# Reshaping a minibinder against a Prochlorococcus acetyltransferase

The starting design is a 69-residue minibinder that rests its second and third helices against the [ribosomal protein bS18]-alanine N-acetyltransferase of Prochlorococcus. All structures and changes in binding here are computed, not measured.

Target sequence: MNLKIIQLGEMHLNDCVDLDQKSSNGLWSKSQWEKELTDPKRICLGIIELQTKKLLGLCSAWLVIDELHITFIAVDPRNQRKGIGKFLLSDLIKRSKSLQINHIFLEVKQNNEPAKALYNSMGFKTVGKRSNFYQDGSDALLLNKETNNRS

Starting binder: MTIKEGVEKLNKFVDSGSKDDEKFFELLDLFDKFVDEAYAKRNGPDIKQRKKEAREFITSLIQESHLNN

Co-folded model of the target and the binder:
């Protein structure tokens, strides 16, 4: 596969809606995606397969002062476990440093061991927990990565 | 309406199972105004608390967003 990361915009609206439906059962409406893709306080990244121009994964983060909060991250179900999520996150982390962002936050299900392992390998640490956060009663872990350190 | 009241309203919105865009954008408008004020006062004494409140709002919103690997 020949992959490229791009910033998503309004021209990618239908692709984002489609990926959301395939990966997350349509978590966001089309109008909600349009807001996400046009708001200057959002960073929306996609990974595109160059030969087919298909959107294989996306992430969206909200910029709040010096923090990025990842609100959506998904990989096309037919292309999972190929490092696409790591690719997106690595690019977001690089961009956060150039934007002088101090912290990146996200939530993950307590029992999602593969995602927790990925985030931990990328320097995210648990800084909180919300009991019974998801509708199935599972807990959410709040993870934080400090991005202004160059140790 | 305070950002804490907005979080409570957002939780009720999610619990009802509604994808009501009107309610969603009402809450986003509240959040956007809160963030604009927090940015304007970012060098003031309340900035840590304002960022914490913004995180709580966002966390409530993304409880159904997660990496599906």
């Amino acid at each position: 596969m020949n992959l490229k990361i791009i910033q998503l915009g309004e021209m990618h609206l239908n692709d984002c809606v489609d990926l959301d439906q395939k990966s997350s059962n349509g978590l966001w409406s089309k109008s909600q995606w349009e807001k996400e893709l046009t708001d200057p306080k959002r960073i929306c990244l996609g990974i595109i397969e160059l030969q087919t121009k298909k959107l294989l994964g996306l992430c969206s983060a909200w910029l709040v002062i010096d923090e990025l909060h990842i609100t959506f991250i998904a990989v096309d179900p037919r292309n999972q476990r190929k490092g696409i999520g790591k690719f997106l996150l690595s690019d977001l982390i690089k961009r956060s440093k150039s934007l002088q962002i101090n912290h990146i936050f996200l939530e993950v299900k307590q029992n999602n061991e593969p995602a927790k392992a990925l985030y931990n390998s990328m320097g995210f640490k648990t800084v909180g927990k919300r009991s019974n956060f998801y509708q199935d009663g599972s807990d959410a872990l709040l993870l934080n990565k400090e991005t202004n350190n160059r140790s | 309406m305070t950002i804490k009241e907005g979080v409570e309203k957002l939780n009720k919105f999610v619990d009802s199972g509604s994808k009501d865009d009107e309610k969603f954008f009402e809450l986003l408008d509240l959040f956007d105004k809160f963030v604009d004020e927090a940015y304007a006062k970012r060098n003031g004494p309340d900035i840590k608390q304002r960022k914490k409140e913004a995180r709580e709002f966002i966390t409530s919103l993304i409880q159904e967003s997660h990496l599906n690997n």

On helix 2, binder L28 and F31 meet target W62, while V35 and Y39 cover target V64 and I65. Helix 3 adds I58 and L61 around the same tryptophan, pairs K51 and R55 with target D66 and E67, and reaches target F133 through T59 and Q63. Each candidate is compared with the current lead, initially this design.

## D21T + S65Y

D21T + S65Y ranks far worse. Binder D21 originally hydrogen-bonds to target S29, and S65 grazes target L27 and W28. The candidate has no reliable pose, so a lost bond or crowding by tyrosine are only possibilities.

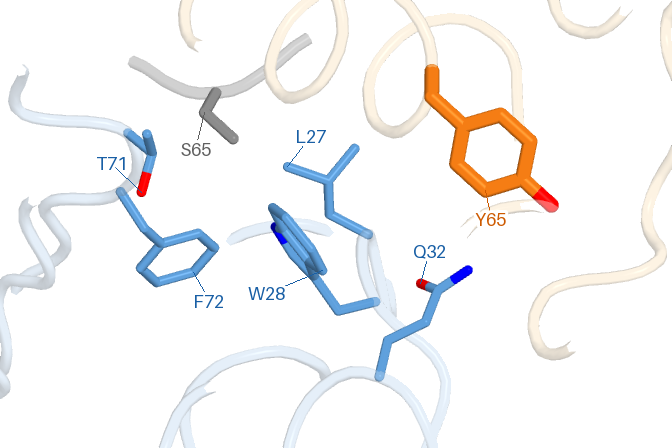
S65Y overlaid on the earlier pose near target L27 and W28, with the old side chain gray, the new one orange and target residues blue. Here and below, any dashes link polar atoms that lie close in one sampled model; the text follows the consensus of the predictions, so the two can differ.

## T59W + N69Y

With T59W + N69Y, predicted affinity hardly moves. Tryptophan keeps threonine's hydrogen bond to target E107 and reaches target L142, while the tyrosine finds target L118. Binder positions 59 and 63 both lose target F133, perhaps offsetting the gains.

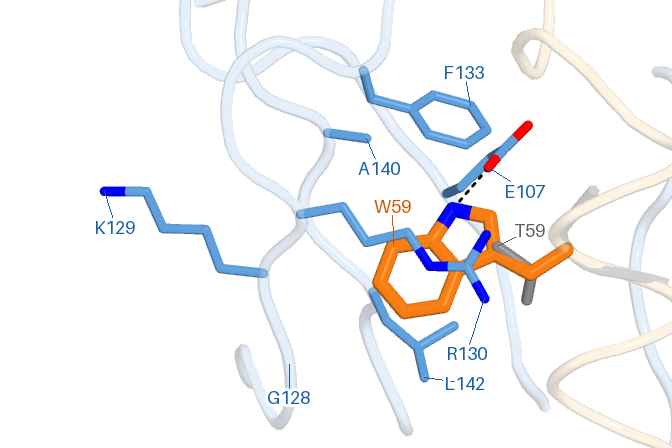
T59W among target E107, R130, F133 and L142.

## K51M + R55L

Predicted affinity is much lower for K51M + R55L. Uncharged side chains cannot replace the salt bridges to target D66 and E67, which may be why no dependable pose emerges. Either substitution could be responsible.

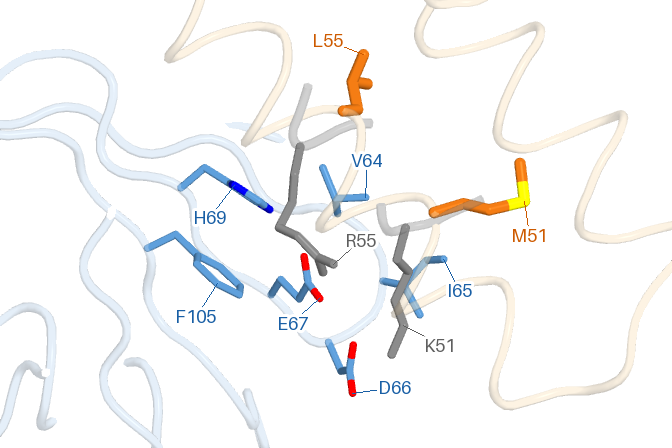
K51M + R55L overlaid on the earlier pose beside target D66, E67 and H69.

## F57I + Q63V

F57I + Q63V ranks worse. Binder position 57 has no stable target contact either way. At 63, valine only brushes target F133, where glutamine packs, suggesting that it is too short. Binder K51 also loses its contact with target E67.

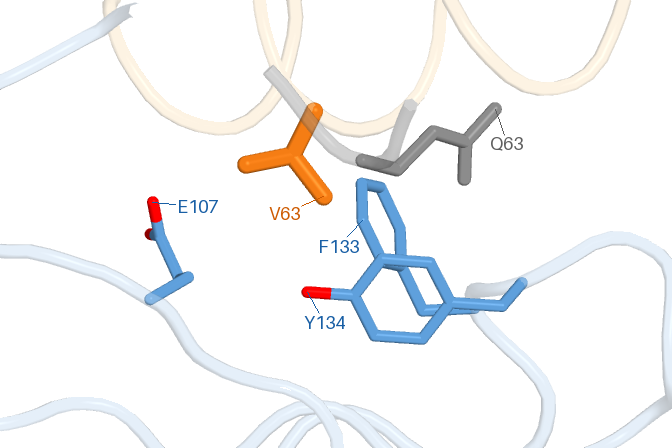
Q63V near target E107, F133 and Y134.

## D32H + Q63N

D32H + Q63N lowers predicted affinity sharply. Histidine gives up the salt bridge to target K35, and asparagine, one carbon shorter than glutamine, no longer reaches target F133. Either loss could contribute.

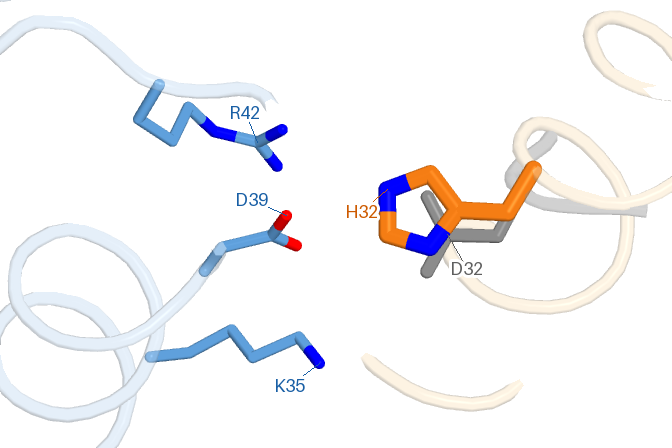
D32H beside target K35, D39 and R42.

## L61E

On its own, L61E ranks far worse. The leucine lies against target W62, and the candidate cannot be placed with confidence. The likely cause is the cost of burying a negative charge in a hydrophobic patch.

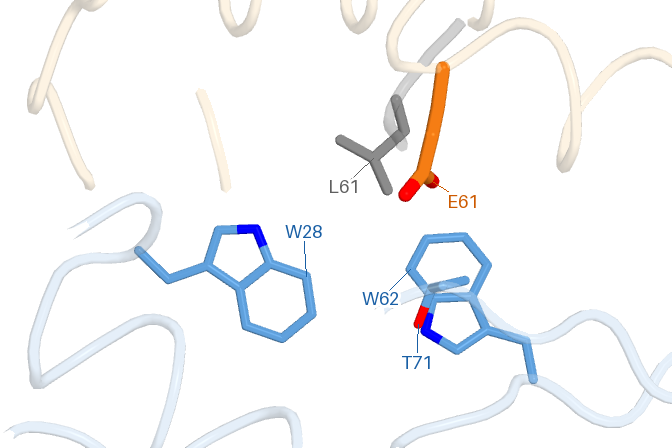
L61E near target W28, W62 and T71.

## D36G + I58Q

For D36G + I58Q, predicted affinity is far lower. Glycine removes a salt bridge to target K41 and tends to loosen helices, while glutamine replaces an isoleucine nestled against target W62 and H69. There is no trustworthy pose to show which matters more.

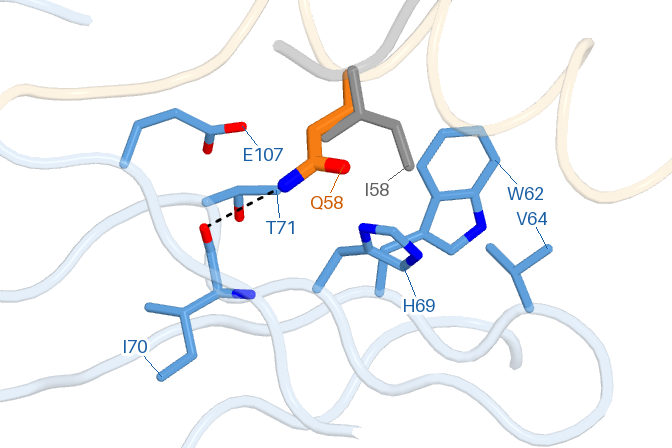
I58Q among target W62, V64 and H69.

## E64S

E64S ranks better and becomes the current lead. Neither side chain holds a target contact, but binder Q63 gains a hydrogen bond to the backbone of target S131, and binder L67 meets target Y134. The benefit appears indirect, perhaps from the end of helix 3 settling differently.

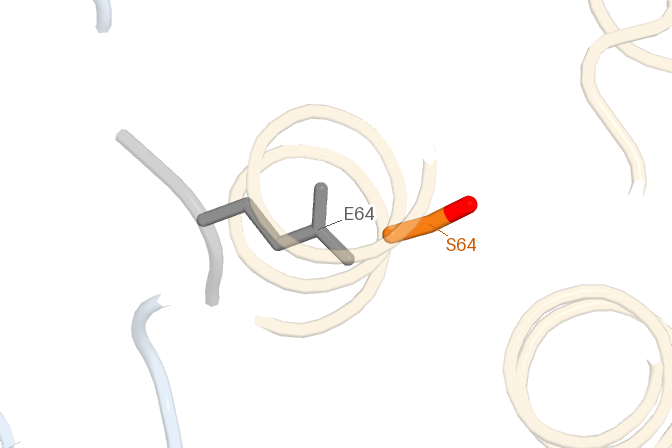
E64S with the old binder overlaid on the new pose and no target residue close enough to draw.

## Y39K + R55Q

Y39K + R55Q ranks about level with the current lead. Lysine loses most of tyrosine's contact with target I65. Glutamine gives up the salt bridge to target E67 but keeps target H69 and F105 and adds L142, so that bridge seems dispensable here.

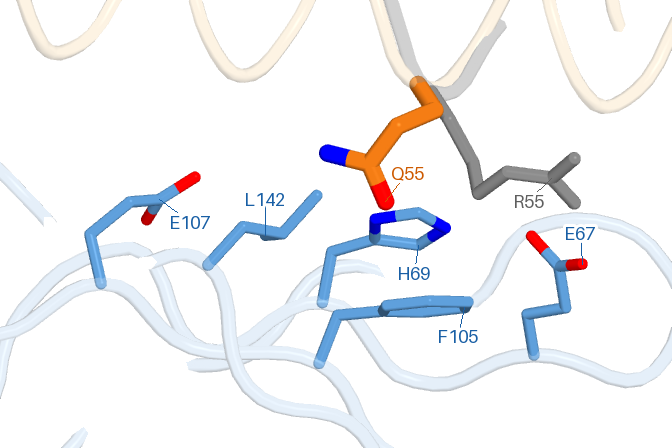
R55Q near target E67, H69, F105 and L142.

## F24H + Q63I

Predicted affinity is much lower with F24H + Q63I. Histidine stays against target Q32 and adds a hydrogen bond. Isoleucine, however, loses glutamine's hydrogen bonds to target R130, S131 and N132 and only skims F133. That makes position 63 the likelier cause, though it is not tested alone.

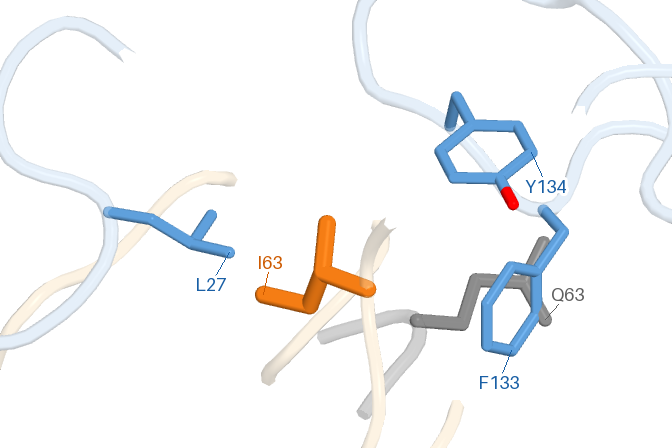
Q63I near target F133 and Y134, with the old binder overlaid on the new pose.

## I62Q + S65A

I62Q + S65A leaves the ranking essentially unchanged. Glutamine preserves packing against target T71 and F133 and bonds to the T71 backbone. Alanine swaps a hydrogen bond to target W28 for simple packing, so gains and losses may cancel.

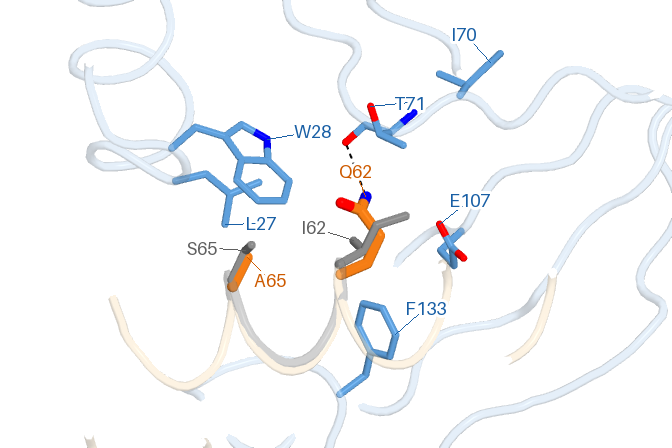
I62Q + S65A beside target L27, W28, T71 and F133.

## A54L + I58S

Predicted affinity is higher for A54L + I58S, and both join E64S in the current lead. Leucine rests on target V64, which alanine scarcely reaches. Serine keeps isoleucine's contacts with target W62 and H69 and adds a hydrogen bond to the histidine. Either could supply the gain. Meanwhile, binder D32 switches its salt bridge from target K35 to R42.

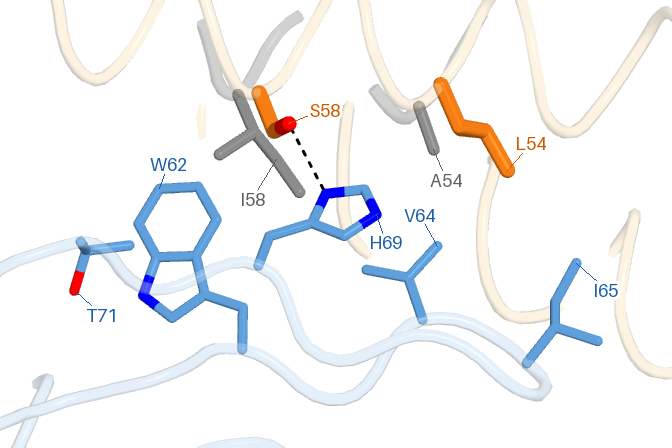
A54L + I58S against target W62, V64 and H69.

## S60A + Q63K

S60A + Q63K makes little difference to predicted affinity. Alanine drops a hydrogen bond to target R130. Lysine still lies on target F133 and bonds to the backbone of target S131 instead of N132, suggesting that another long side chain with a polar tip can serve here.

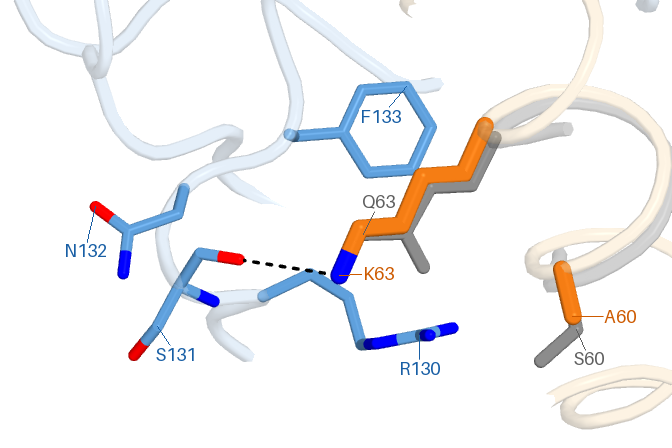
S60A + Q63K along target R130, S131, N132 and F133.

## F24Y + I62R

F24Y + I62R ranks better, and both substitutions carry forward. Tyrosine sits on target Q32 as phenylalanine does. Arginine keeps target T71 and trades contact with F133 for a salt bridge to target E107. That charge pairing is a plausible explanation, although tyrosine may contribute.

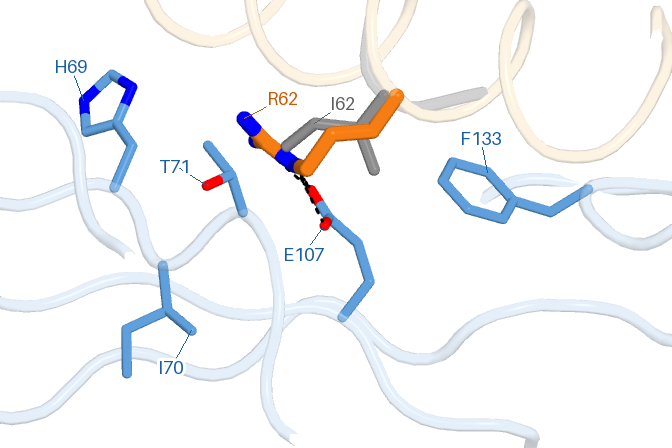
I62R near target T71, E107 and F133.

## D32Q + R55N

D32Q + R55N ranks far worse. Glutamine replaces the salt bridge to target R42 with hydrogen bonds to R42 and W62. Asparagine retains target F105 but loses E67 and H69, perhaps for lack of reach. The pose shifts, and binder T59 loses target E107 and F133.

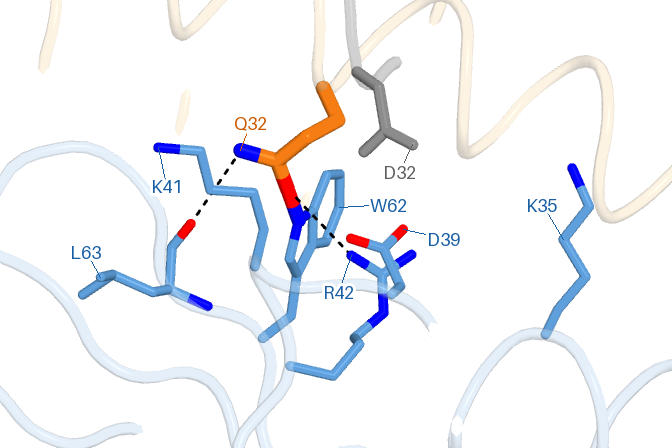
D32Q among target K41, R42 and W62.

## D21K

D21K alone gives a far lower predicted affinity. The aspartate hydrogen-bonds to target S29 and Q32, and lysine's side chain cannot accept such bonds. This suggests a need for an acceptor, though the candidate yields no convincing pose.

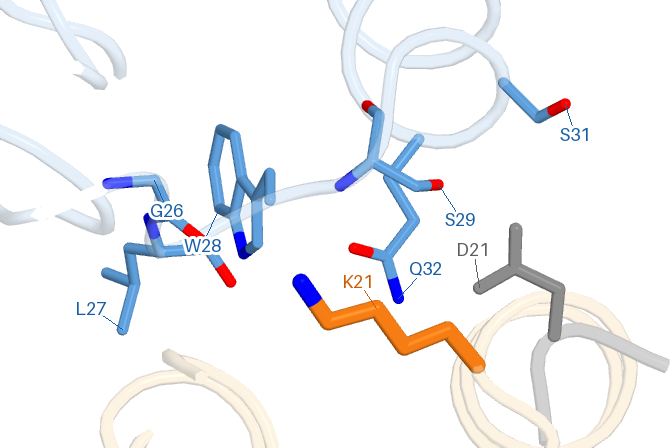
D21K overlaid on the earlier pose near target S29, S31 and Q32.

## Y24L + D32H

Y24L + D32H roughly ties with the current lead. Leucine only grazes target Q32, while histidine hydrogen-bonds to target R42 and touches W62. New salt bridges from binder D29 and E56 to target K35 and R130 may make up for the one lost at 32. This tolerance points toward Q63N in the earlier D32H pairing, though the surrounding design has changed.

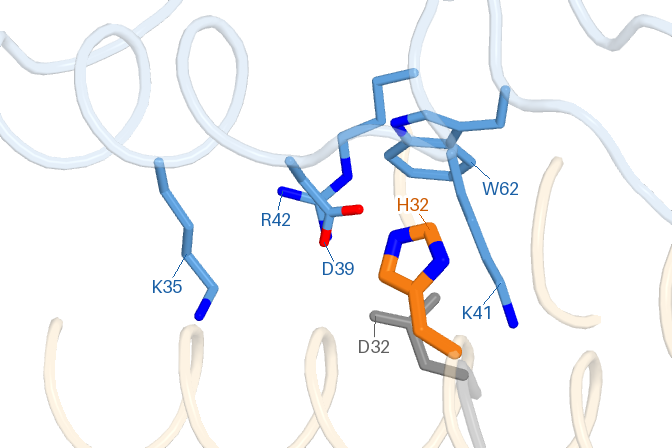
D32H beside target D39, R42 and W62.

## A38M + E56R

Predicted affinity is lower with A38M + E56R. Methionine makes fuller contact with target I65 than alanine does, and position 56 stays at the fringe of target R130. Repulsion between the arginines is possible, but the contacts do not settle it.

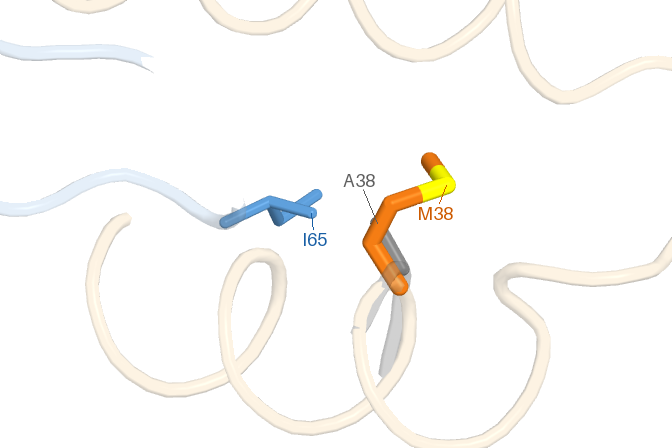
A38M next to target I65.

## D21E + S64W

D21E + S64W ranks better and is kept. Glutamate preserves the negative charge and the hydrogen bond to target S29, though not the one to Q32. Tryptophan merely brushes target Q32. Elsewhere, binder E56 and S65 gain hydrogen bonds to target R130 and Q32 while other bonds disappear, leaving no clear explanation.

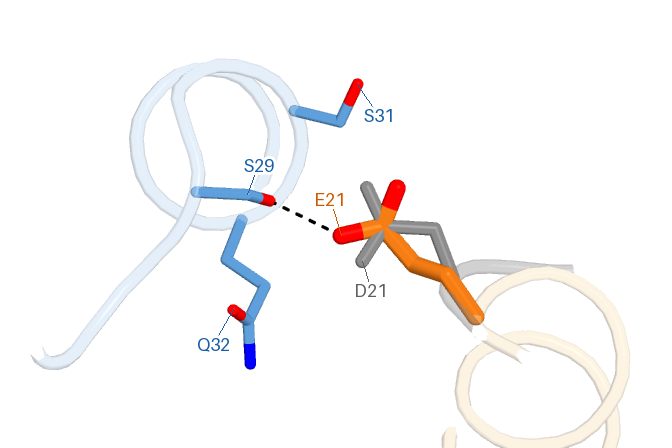
D21E near target S29, S31 and Q32.

## What the target wants from a binder

The best design carries D21E + F24Y + A54L + I58S + I62R + E64W. It ranks far better than the start, with a confidently predicted interface.

Final binder: MTIKEGVEKLNKFVDSGSKDEEKYFELLDLFDKFVDEAYAKRNGPDIKQRKKELREFSTSLRQWSHLNN

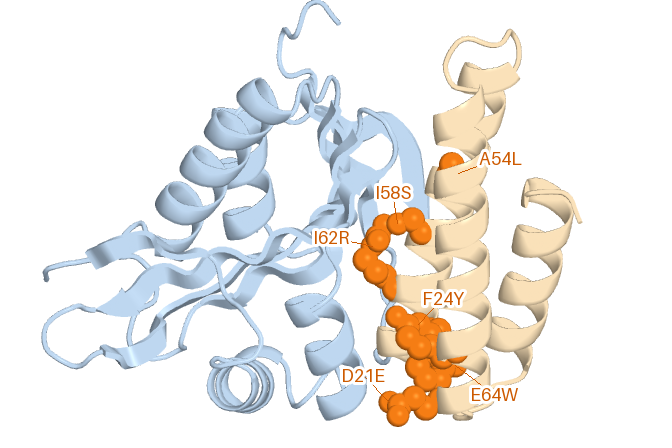
The final complex, with the target pale blue, the binder pale orange and side chains that differ from the start as orange spheres.

The predictions favor hydrophobic cover for target W62, V64 and I65, supplied by binder L28, F31, V35, Y39, L54 and L61. Beside it, a small serine at 58 can bond to target H69, at least in combination with L54.

Around that center, they favor complementary charges: binder D32 and D36 facing target R42 and K41, and binder K51, R55 and R62 facing target D66, E67 and E107. Some pairs are negotiable, since candidates with histidine at 32 or glutamine at 55 can hold their rank. At the edges, the preference is for an acidic residue at 21 to meet target S29, and a long, polar-tipped residue at 63 to lie on target F133 and bond to its loop.

The clearest things to avoid, each predicted from a single substitution, are glutamate at binder position 61 and lysine at 21. Paired substitutions also argue against short or branched side chains at 63, and against making both 51 and 55 hydrophobic.